The target is the methylated-DNA-[protein]-cysteine S-methyltransferase DNA binding domain-containing protein from Devosia.

Target sequence: MRYAGAMTDDSAIKNRPHRVNGVMVDQAMLLPSAEAVARQIEAVPLGETRSLAELRDNLARQYGAEATCPVTTQRMIKLVAARSVADHQAGRKALPFWRVVDPDRPNTARLPGGREFVVARRSEEKAD

Starting minibinder sequence: QNYEWTEELEELFLDNYIEFQEFLAQNPEYLELVAGDGDEHDWAKALTEFLKAKKKKKKKKKQ

Modelled complex:
């Protein structure tokens, strides 16, 4: 089942000129869509985790950008987490966002489902 | 005090990204604030403080 198959990829790349070693270069910043973030989350195997920093690096590489905006990424995580928690509560396949957020960080407590949701889902994956 | 990540602040972030990264490297308290999974309020605080510092430097040179 395709979790993100119905979402459009509204990711944006914004270029800004910067001076690097005396040379003006354009540096591209990715503002990722919820679809782009969801696809990266789907790529994390059962029982594995990835940091948000690694997720942002993968997104930047995927889209040919120098960096991925951390605030936009966090906002997209909140959006996909809300849908994932709802899907889980309904007994549907849920996007495994718990694999990319650290349950010990304050930001995770502010996500839909809270720290408890993330800890529970991670524990289930460790138990096989 | 009450830091918000607005569209205006986002544009300033994009326009100043390289210099802002240098500011974080030179100011560990702000680097630690946003490290890992810093929320948008943490990022807004760090960027706002960078812009204040940048503005002070600009006024100093002007005089």
């Amino acid at each position: 089942m395709r979790y993100a198959g119905a979402m459009t990829d509204d990711s944006a790349i914004k270029n800004r000129p910067h001076r690097v070693n005396g040379v003006m270069v354009d540096q591209a910043m990715l503002l990722p869509s919820a679809e782009a973030v969801a696809r990266q989350i789907e790529a994390v195997p059962l029982g594995e985790t990835r940091s948000l920093a690694e997720l942002r690096d993968n997104l930047a590489r995927q889209y040919g950008a120098e960096a991925t905006c951390p605030v936009t990424t966090q906002r997209m995580i909140k959006l996909v987490a809300a849908r994932s928690v709802a899907d889980h509560q309904a007994g549907r396949k849920a996007l495994p966002f718990w694999r990319v957020v650290d349950p010990d960080r304050p930001n995770t407590a502010r996500l839909p489902g809270g720290r408890e949701f993330v800890v529970a889902r991670r524990s289930e994956e460790k138990a096989d | 005090q009450n830091y918000e990540w607005t569209e205006e602040l986002e544009e300033l972030f994009l326009d100043n990204y390289i210099e802002f990264q240098e500011f974080l490297a030179q100011n560990p308290e702000y680097l630690e604030l946003v490290a890992g999974d810093g929320d948008e309020h943490d990022w807004a605080k760090a960027l706002t403080e960078f812009l204040k510092a940048k503005k002070k430097k600009k006024k100093k040179k002007k005089q």

All structures, gains and losses described here are computed rather than measured.

We begin with p.Ile18Glu + p.Asp39Pro. Binder Ile18, in helix 1, rests against target His18, while binder Asp39, in a loop, touches target Asn107 and forms a salt bridge with Arg110. With these replacements introduced, predicted affinity falls sharply. No reliable pose emerges, so contacts cannot explain the loss. The starting design remains the reference, the best design so far, on which each variant is built.

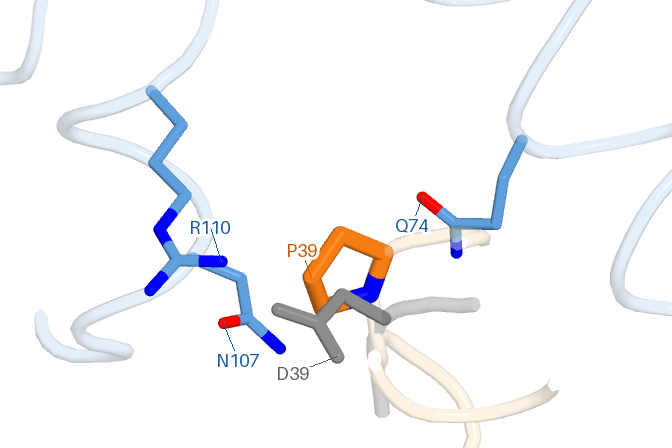
Binder p.Asp39Pro near target Gln74, Asn107 and Arg110, with the old side chain gray, the new one orange and target residues blue. Each close-up shows one of several predicted models, with close polar atoms joined by dashes; the text follows the consensus of the predictions, so the two can differ.

Next, p.Leu14Phe + p.Tyr17Phe alters helix 1, where Leu14 contacts target Lys14, Arg16 and Met29, and Tyr17 contacts target Met29 and Ala67. Swapped into the reference, the pair impairs predicted binding. The pose is uncertain, though extra bulk at 14 or the missing hydroxyl at 17 could be responsible.

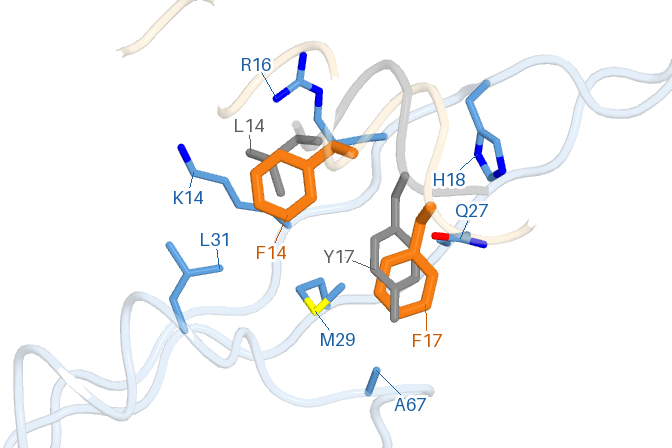
Binder p.Leu14Phe + p.Tyr17Phe near target Lys14, Arg16, Met29 and Ala67.

In p.Glu10Asp + p.Asp39Asn, Glu10 of helix 1 only grazes target Leu31, Thr72 and Arg75, whereas binder Asp39 pairs with target Arg110. In the model, this variant is far less sticky toward the target. It has no dependable pose. Asparagine keeps aspartate's size without its charge, so the salt bridge may matter, although position 10 could contribute.

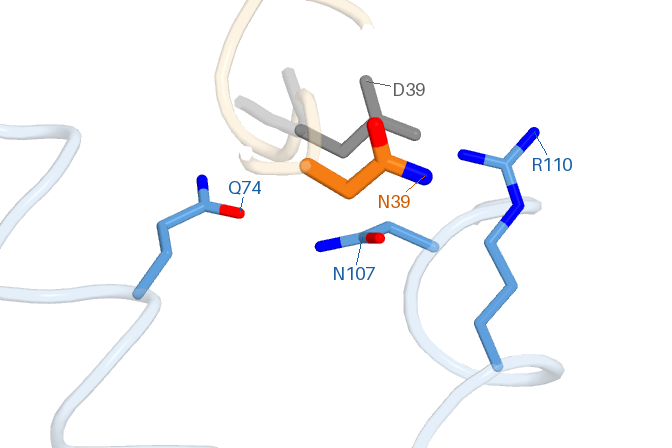
Binder p.Asp39Asn with target Gln74, Asn107 and Arg110.

Variant p.Ile18His + p.Glu40His replaces the isoleucine on target His18 and a helix 3 glutamate that touches target Val71 and pairs with Arg75. With both histidines introduced, computed affinity falls. The binder cannot be placed confidently, but a mostly neutral histidine is plausibly a poorer partner for arginine.

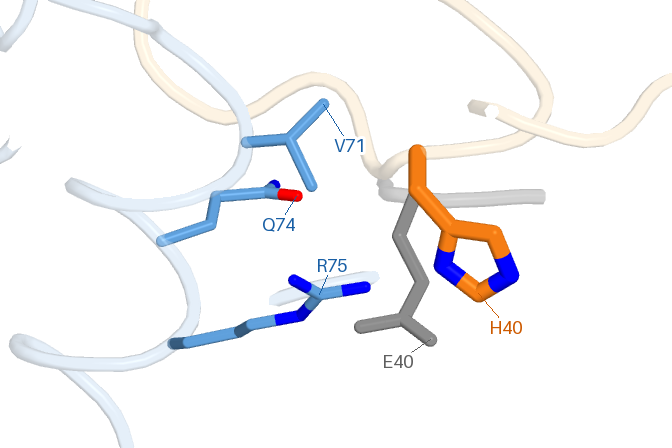
Binder p.Glu40His with target Val71, Gln74 and Arg75.

Consider p.Ala35Asp + p.Asp42Glu. Ala35, in helix 2, makes a backbone hydrogen bond to target Arg105, and Asp42, in helix 3, has no lasting contact. Placed in the reference, the replacements boost predicted binding and are carried forward. Asp35 now forms a salt bridge with target Arg105 and a backbone hydrogen bond to Arg56, while the binder's longer Glu42 reaches target Arg110. Either new charge pair could account for the gain.

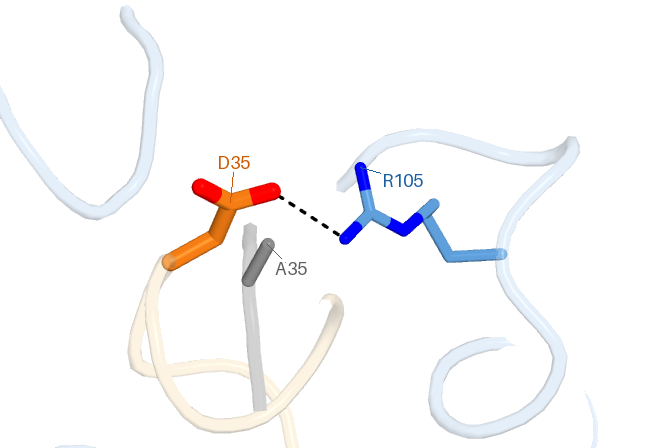
Binder p.Ala35Asp beside target Arg105.

In p.Glu22Gln + p.Trp43Tyr, Glu22 of helix 1 has no stable partner, and Trp43 of helix 3 lies against target Pro70 and Val71. The pair renders the modelled binder stickier, and this variant becomes the reference. Gln22 stays unengaged and Tyr43 covers the same patch, while binder Trp5, Gly36 and Asp37 gain backbone hydrogen bonds to target Arg75, Gln74 and Asn107, respectively. Other hydrogen bonds go, including that to target Arg56. The smaller ring may let the binder settle differently.

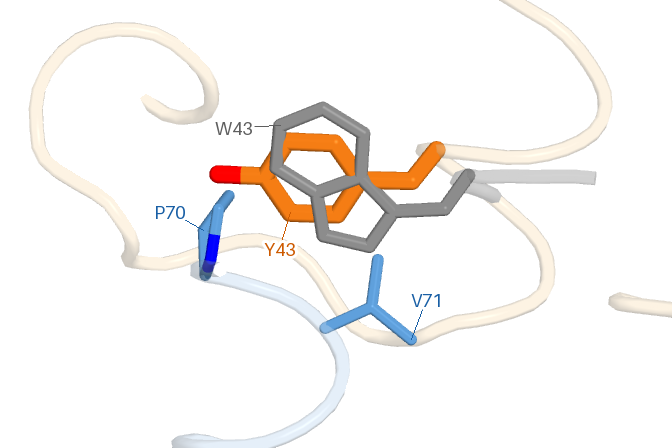
Binder p.Trp43Tyr against target Pro70 and Val71.

Variant p.Asp35Ala + p.Tyr43Trp restores two starting residues, where aspartate pairs with target Arg105 and tyrosine covers target Pro70 and Val71. With these introduced, expected affinity drops. Trp43 keeps the ring contacts, but Ala35 only brushes target Leu52 and Ala53, and the bond to target Gln74 disappears. The lost salt bridge, the larger ring or both may be at fault.

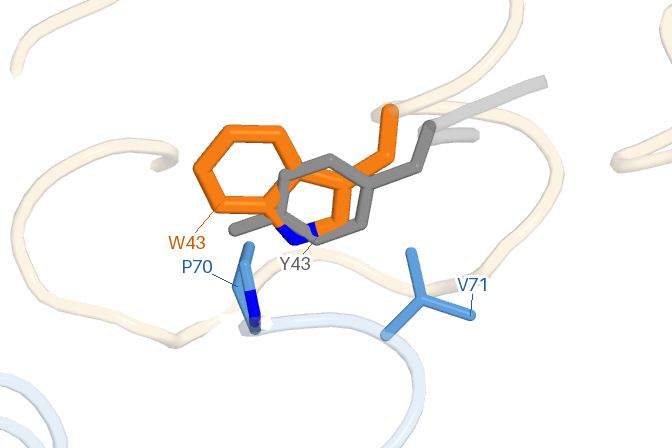
Binder p.Tyr43Trp against target Pro70 and Val71.

In p.Asn16Leu + p.Asp39Leu, Asn16 of helix 1 scarcely meets target His18, and binder Asp39 still pairs with target Arg110. Swapped into the reference, the leucines severely impair predicted binding. No trustworthy pose results, although leucine clearly cannot supply the charge that complements arginine.

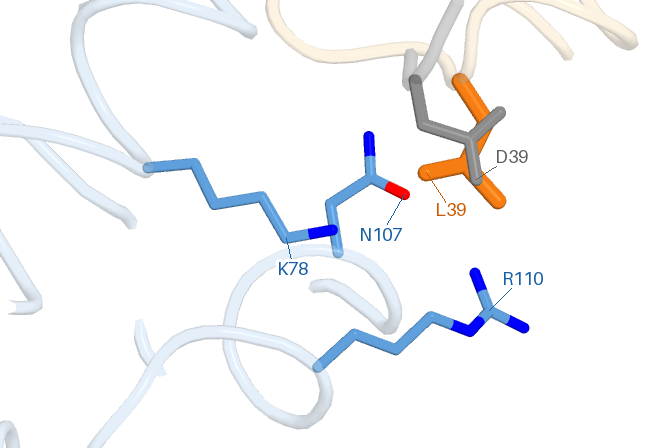
Binder p.Asp39Leu with target Lys78, Asn107 and Arg110.

Now take p.Trp5Phe + p.Tyr43Asn. Binder Trp5, in a loop, contacts target Val71 and makes a backbone hydrogen bond to Arg75, while binder Tyr43 covers target Pro70 and Val71. The variant is predicted to be much less sticky. Its pose is unresolved, but shrinking both aromatic residues probably leaves this nonpolar patch poorly covered.

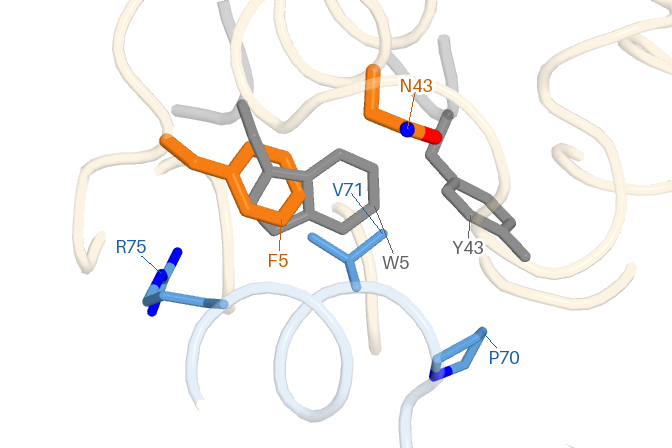
Binder p.Trp5Phe + p.Tyr43Asn around target Pro70, Val71 and Arg75.

Variant p.Ile18Leu + p.Glu42Met changes the isoleucine now touching target His18 and Val20, and the glutamate paired with target Arg110. With these in place, computed affinity declines. Leu18 keeps target His18 but trades Val20 for Gln27, and binder Met42 hardly reaches the arginine. Altered branching and lost charge are both plausible causes.

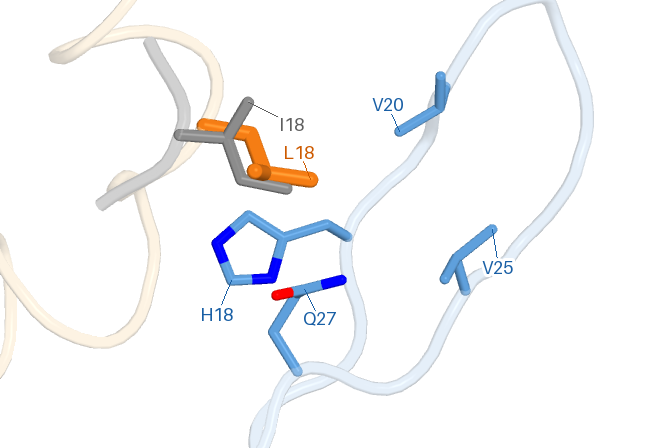
Binder p.Ile18Leu among target His18, Val20, Val25 and Gln27.

In p.Tyr17Ser + p.Glu32Leu, binder Tyr17 lies against target Gln27, Met29 and Ala67, with a backbone hydrogen bond to His18. Glu32, in helix 2, rests on target Arg105 and Pro106. Swapped in, the pair boosts predicted binding and gives a new reference. Ser17 retains the backbone bond and adds hydrogen bonds to target His18 and Gln27. Its small size may also explain why binder Ile18 now reaches target Val25 and Gln27. Leu32 keeps the glutamate's partners, perhaps suiting the nonpolar proline better. The gain comes even though binder Glu42 loses its salt bridge.

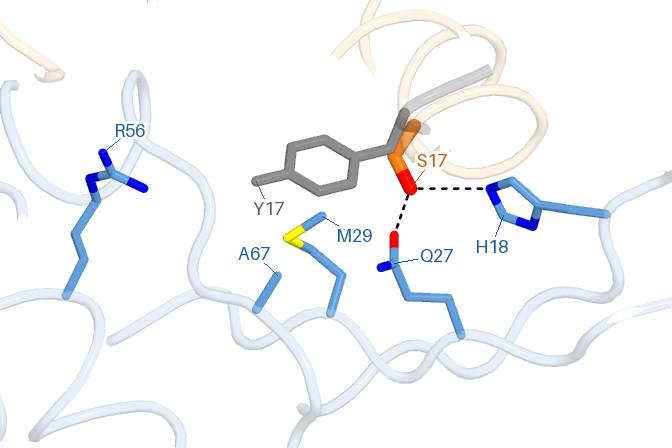
Binder p.Tyr17Ser near target His18, Gln27, Met29 and Ala67.

Variant p.Ile18Leu + p.Leu32Glu replaces the isoleucine nestled among target His18, Val20, Val25 and Gln27, and the leucine on target Arg105 and Pro106. In the model, this renders the binder less sticky. Leu18 merely skims target Arg19, and binder Glu32 has no persistent contact. Isoleucine's branching close to the backbone may fit better, though neither leucine variant tests that alone.

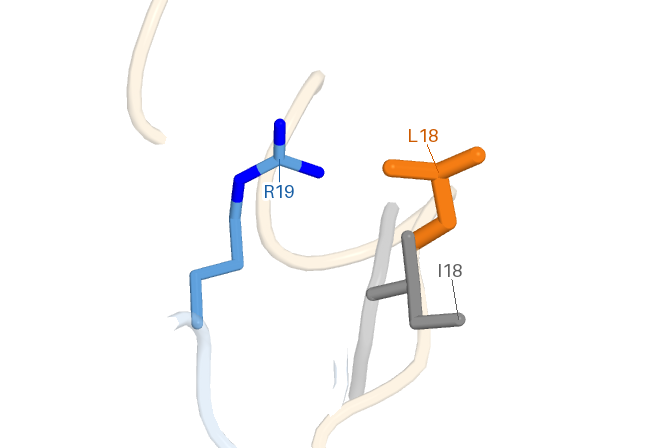
Binder p.Ile18Leu near target Arg19, with the old binder overlaid on the new pose.

In p.Leu14Ser + p.Asp15Lys, binder Leu14 contacts target Lys14, Arg16 and Met29 and has a backbone hydrogen bond to His18. Its helix neighbour Asp15 pairs with target Arg16. With both replaced, predicted affinity falls steeply. The pose shifts: Ser14 hydrogen-bonds to target Arg16, and Lys15 only grazes target Pro17. Lost nonpolar packing and a positive charge facing arginine are likely reasons.

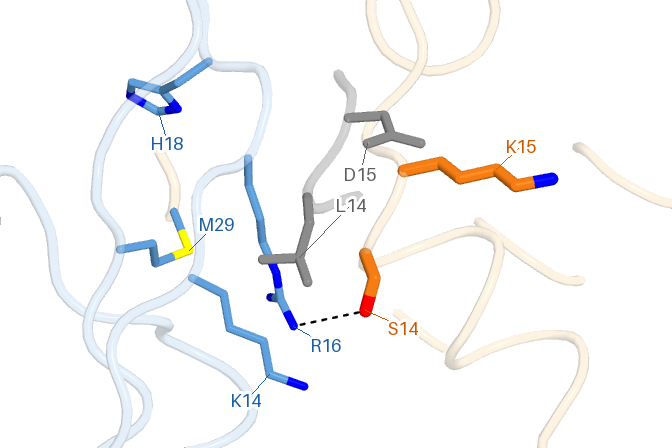
Binder p.Leu14Ser + p.Asp15Lys with target Lys14, Arg16, His18 and Met29.

Variant p.Ile18Ala + p.Leu32Ala shortens the side chains lying on the target's His18, Val20, Val25 and Gln27 cluster and on its Arg105 and Pro106. Made in the reference, the change greatly impairs modelled binding. Neither alanine holds a contact and the binder moves, suggesting that one or both larger residues anchor it.

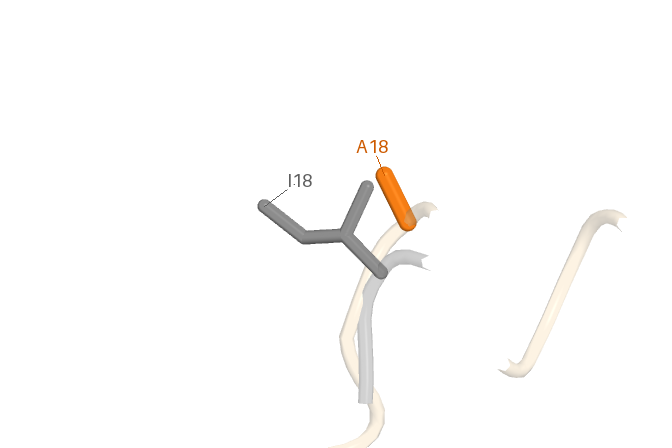
Binder p.Ile18Ala, with the old binder overlaid on the new pose and no target residue near enough to draw.

In p.Glu11Trp + p.Ser17Phe, Glu11 of helix 1 pairs with target Arg16, and binder Ser17 hydrogen-bonds to target His18 and Gln27. The replacements are predicted to make the binder far less sticky. Trp11 lies against target Lys14, Asn15 and Arg16, and Phe17 against target Gln27 and Ala67. This packing apparently cannot repay the lost polar bonds.

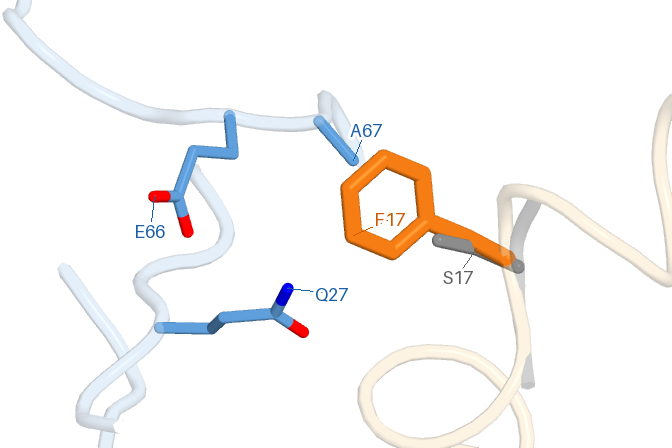
Binder p.Ser17Phe near target Gln27, Glu66 and Ala67, with the old binder overlaid on the new pose.

Variant p.Ser17Asp + p.Asp39Met changes the serine bonded to target His18 and Gln27, and the aspartate paired with target Arg110. With these introduced, expected affinity plunges. There is no credible pose to interpret, but the result matches every other variant that removes Asp39.

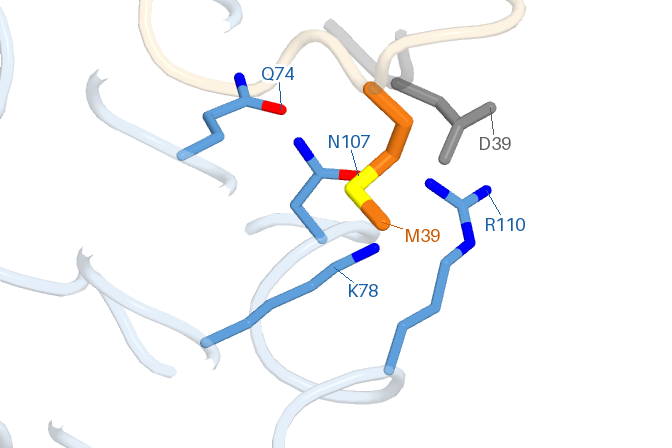
Binder p.Asp39Met near target Gln74, Lys78, Asn107 and Arg110, with the variant overlaid on the earlier pose.

The best design therefore carries p.Tyr17Ser + p.Glu22Gln + p.Glu32Leu + p.Ala35Asp + p.Asp42Glu + p.Trp43Tyr. It is predicted to bind far better than the start, with a confidently modelled interface.

Final sequence: QNYEWTEELEELFLDNSIEFQQFLAQNPEYLLLVDGDGDEHEYAKALTEFLKAKKKKKKKKKQ

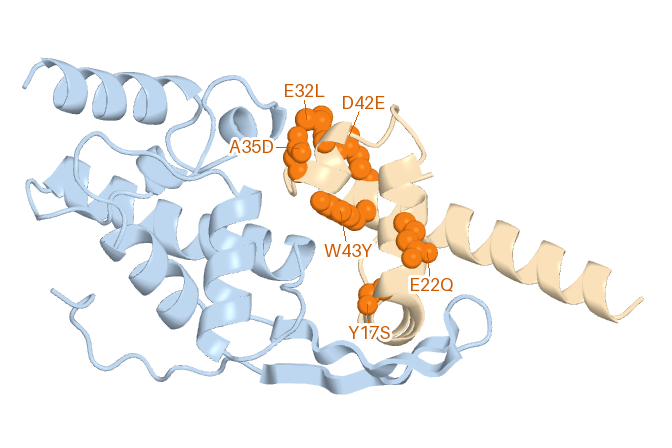
The final complex, with the target pale blue, the binder pale orange and side chains that differ from the start as orange spheres.

Because replacements always come in pairs, each position's role is an inference. The predictions favor acidic side chains opposite the target's arginines: binder Glu11 and Asp15 for Arg16, Asp35 and Asp37 for Arg105, Glu40 for Arg75, and especially Asp39 for Arg110. They also favor well-fitted nonpolar contacts, with binder Phe13 and Leu14 on target Met29, Ile18 on target Val20 and Val25, Leu32 on target Pro106, and the rings of Trp5 and Tyr43 on target Val71. A small hydroxyl-bearing residue at binder position 17 suits target His18 and Gln27, while the binder's loop from Gly36 to Gly38 makes backbone hydrogen bonds to target Gln74 and Asn107. The predictions disfavor removing or reversing those acidic charges, reshaping Ile18, shrinking the nonpolar anchors too far, and trading polar bonds for aromatic bulk.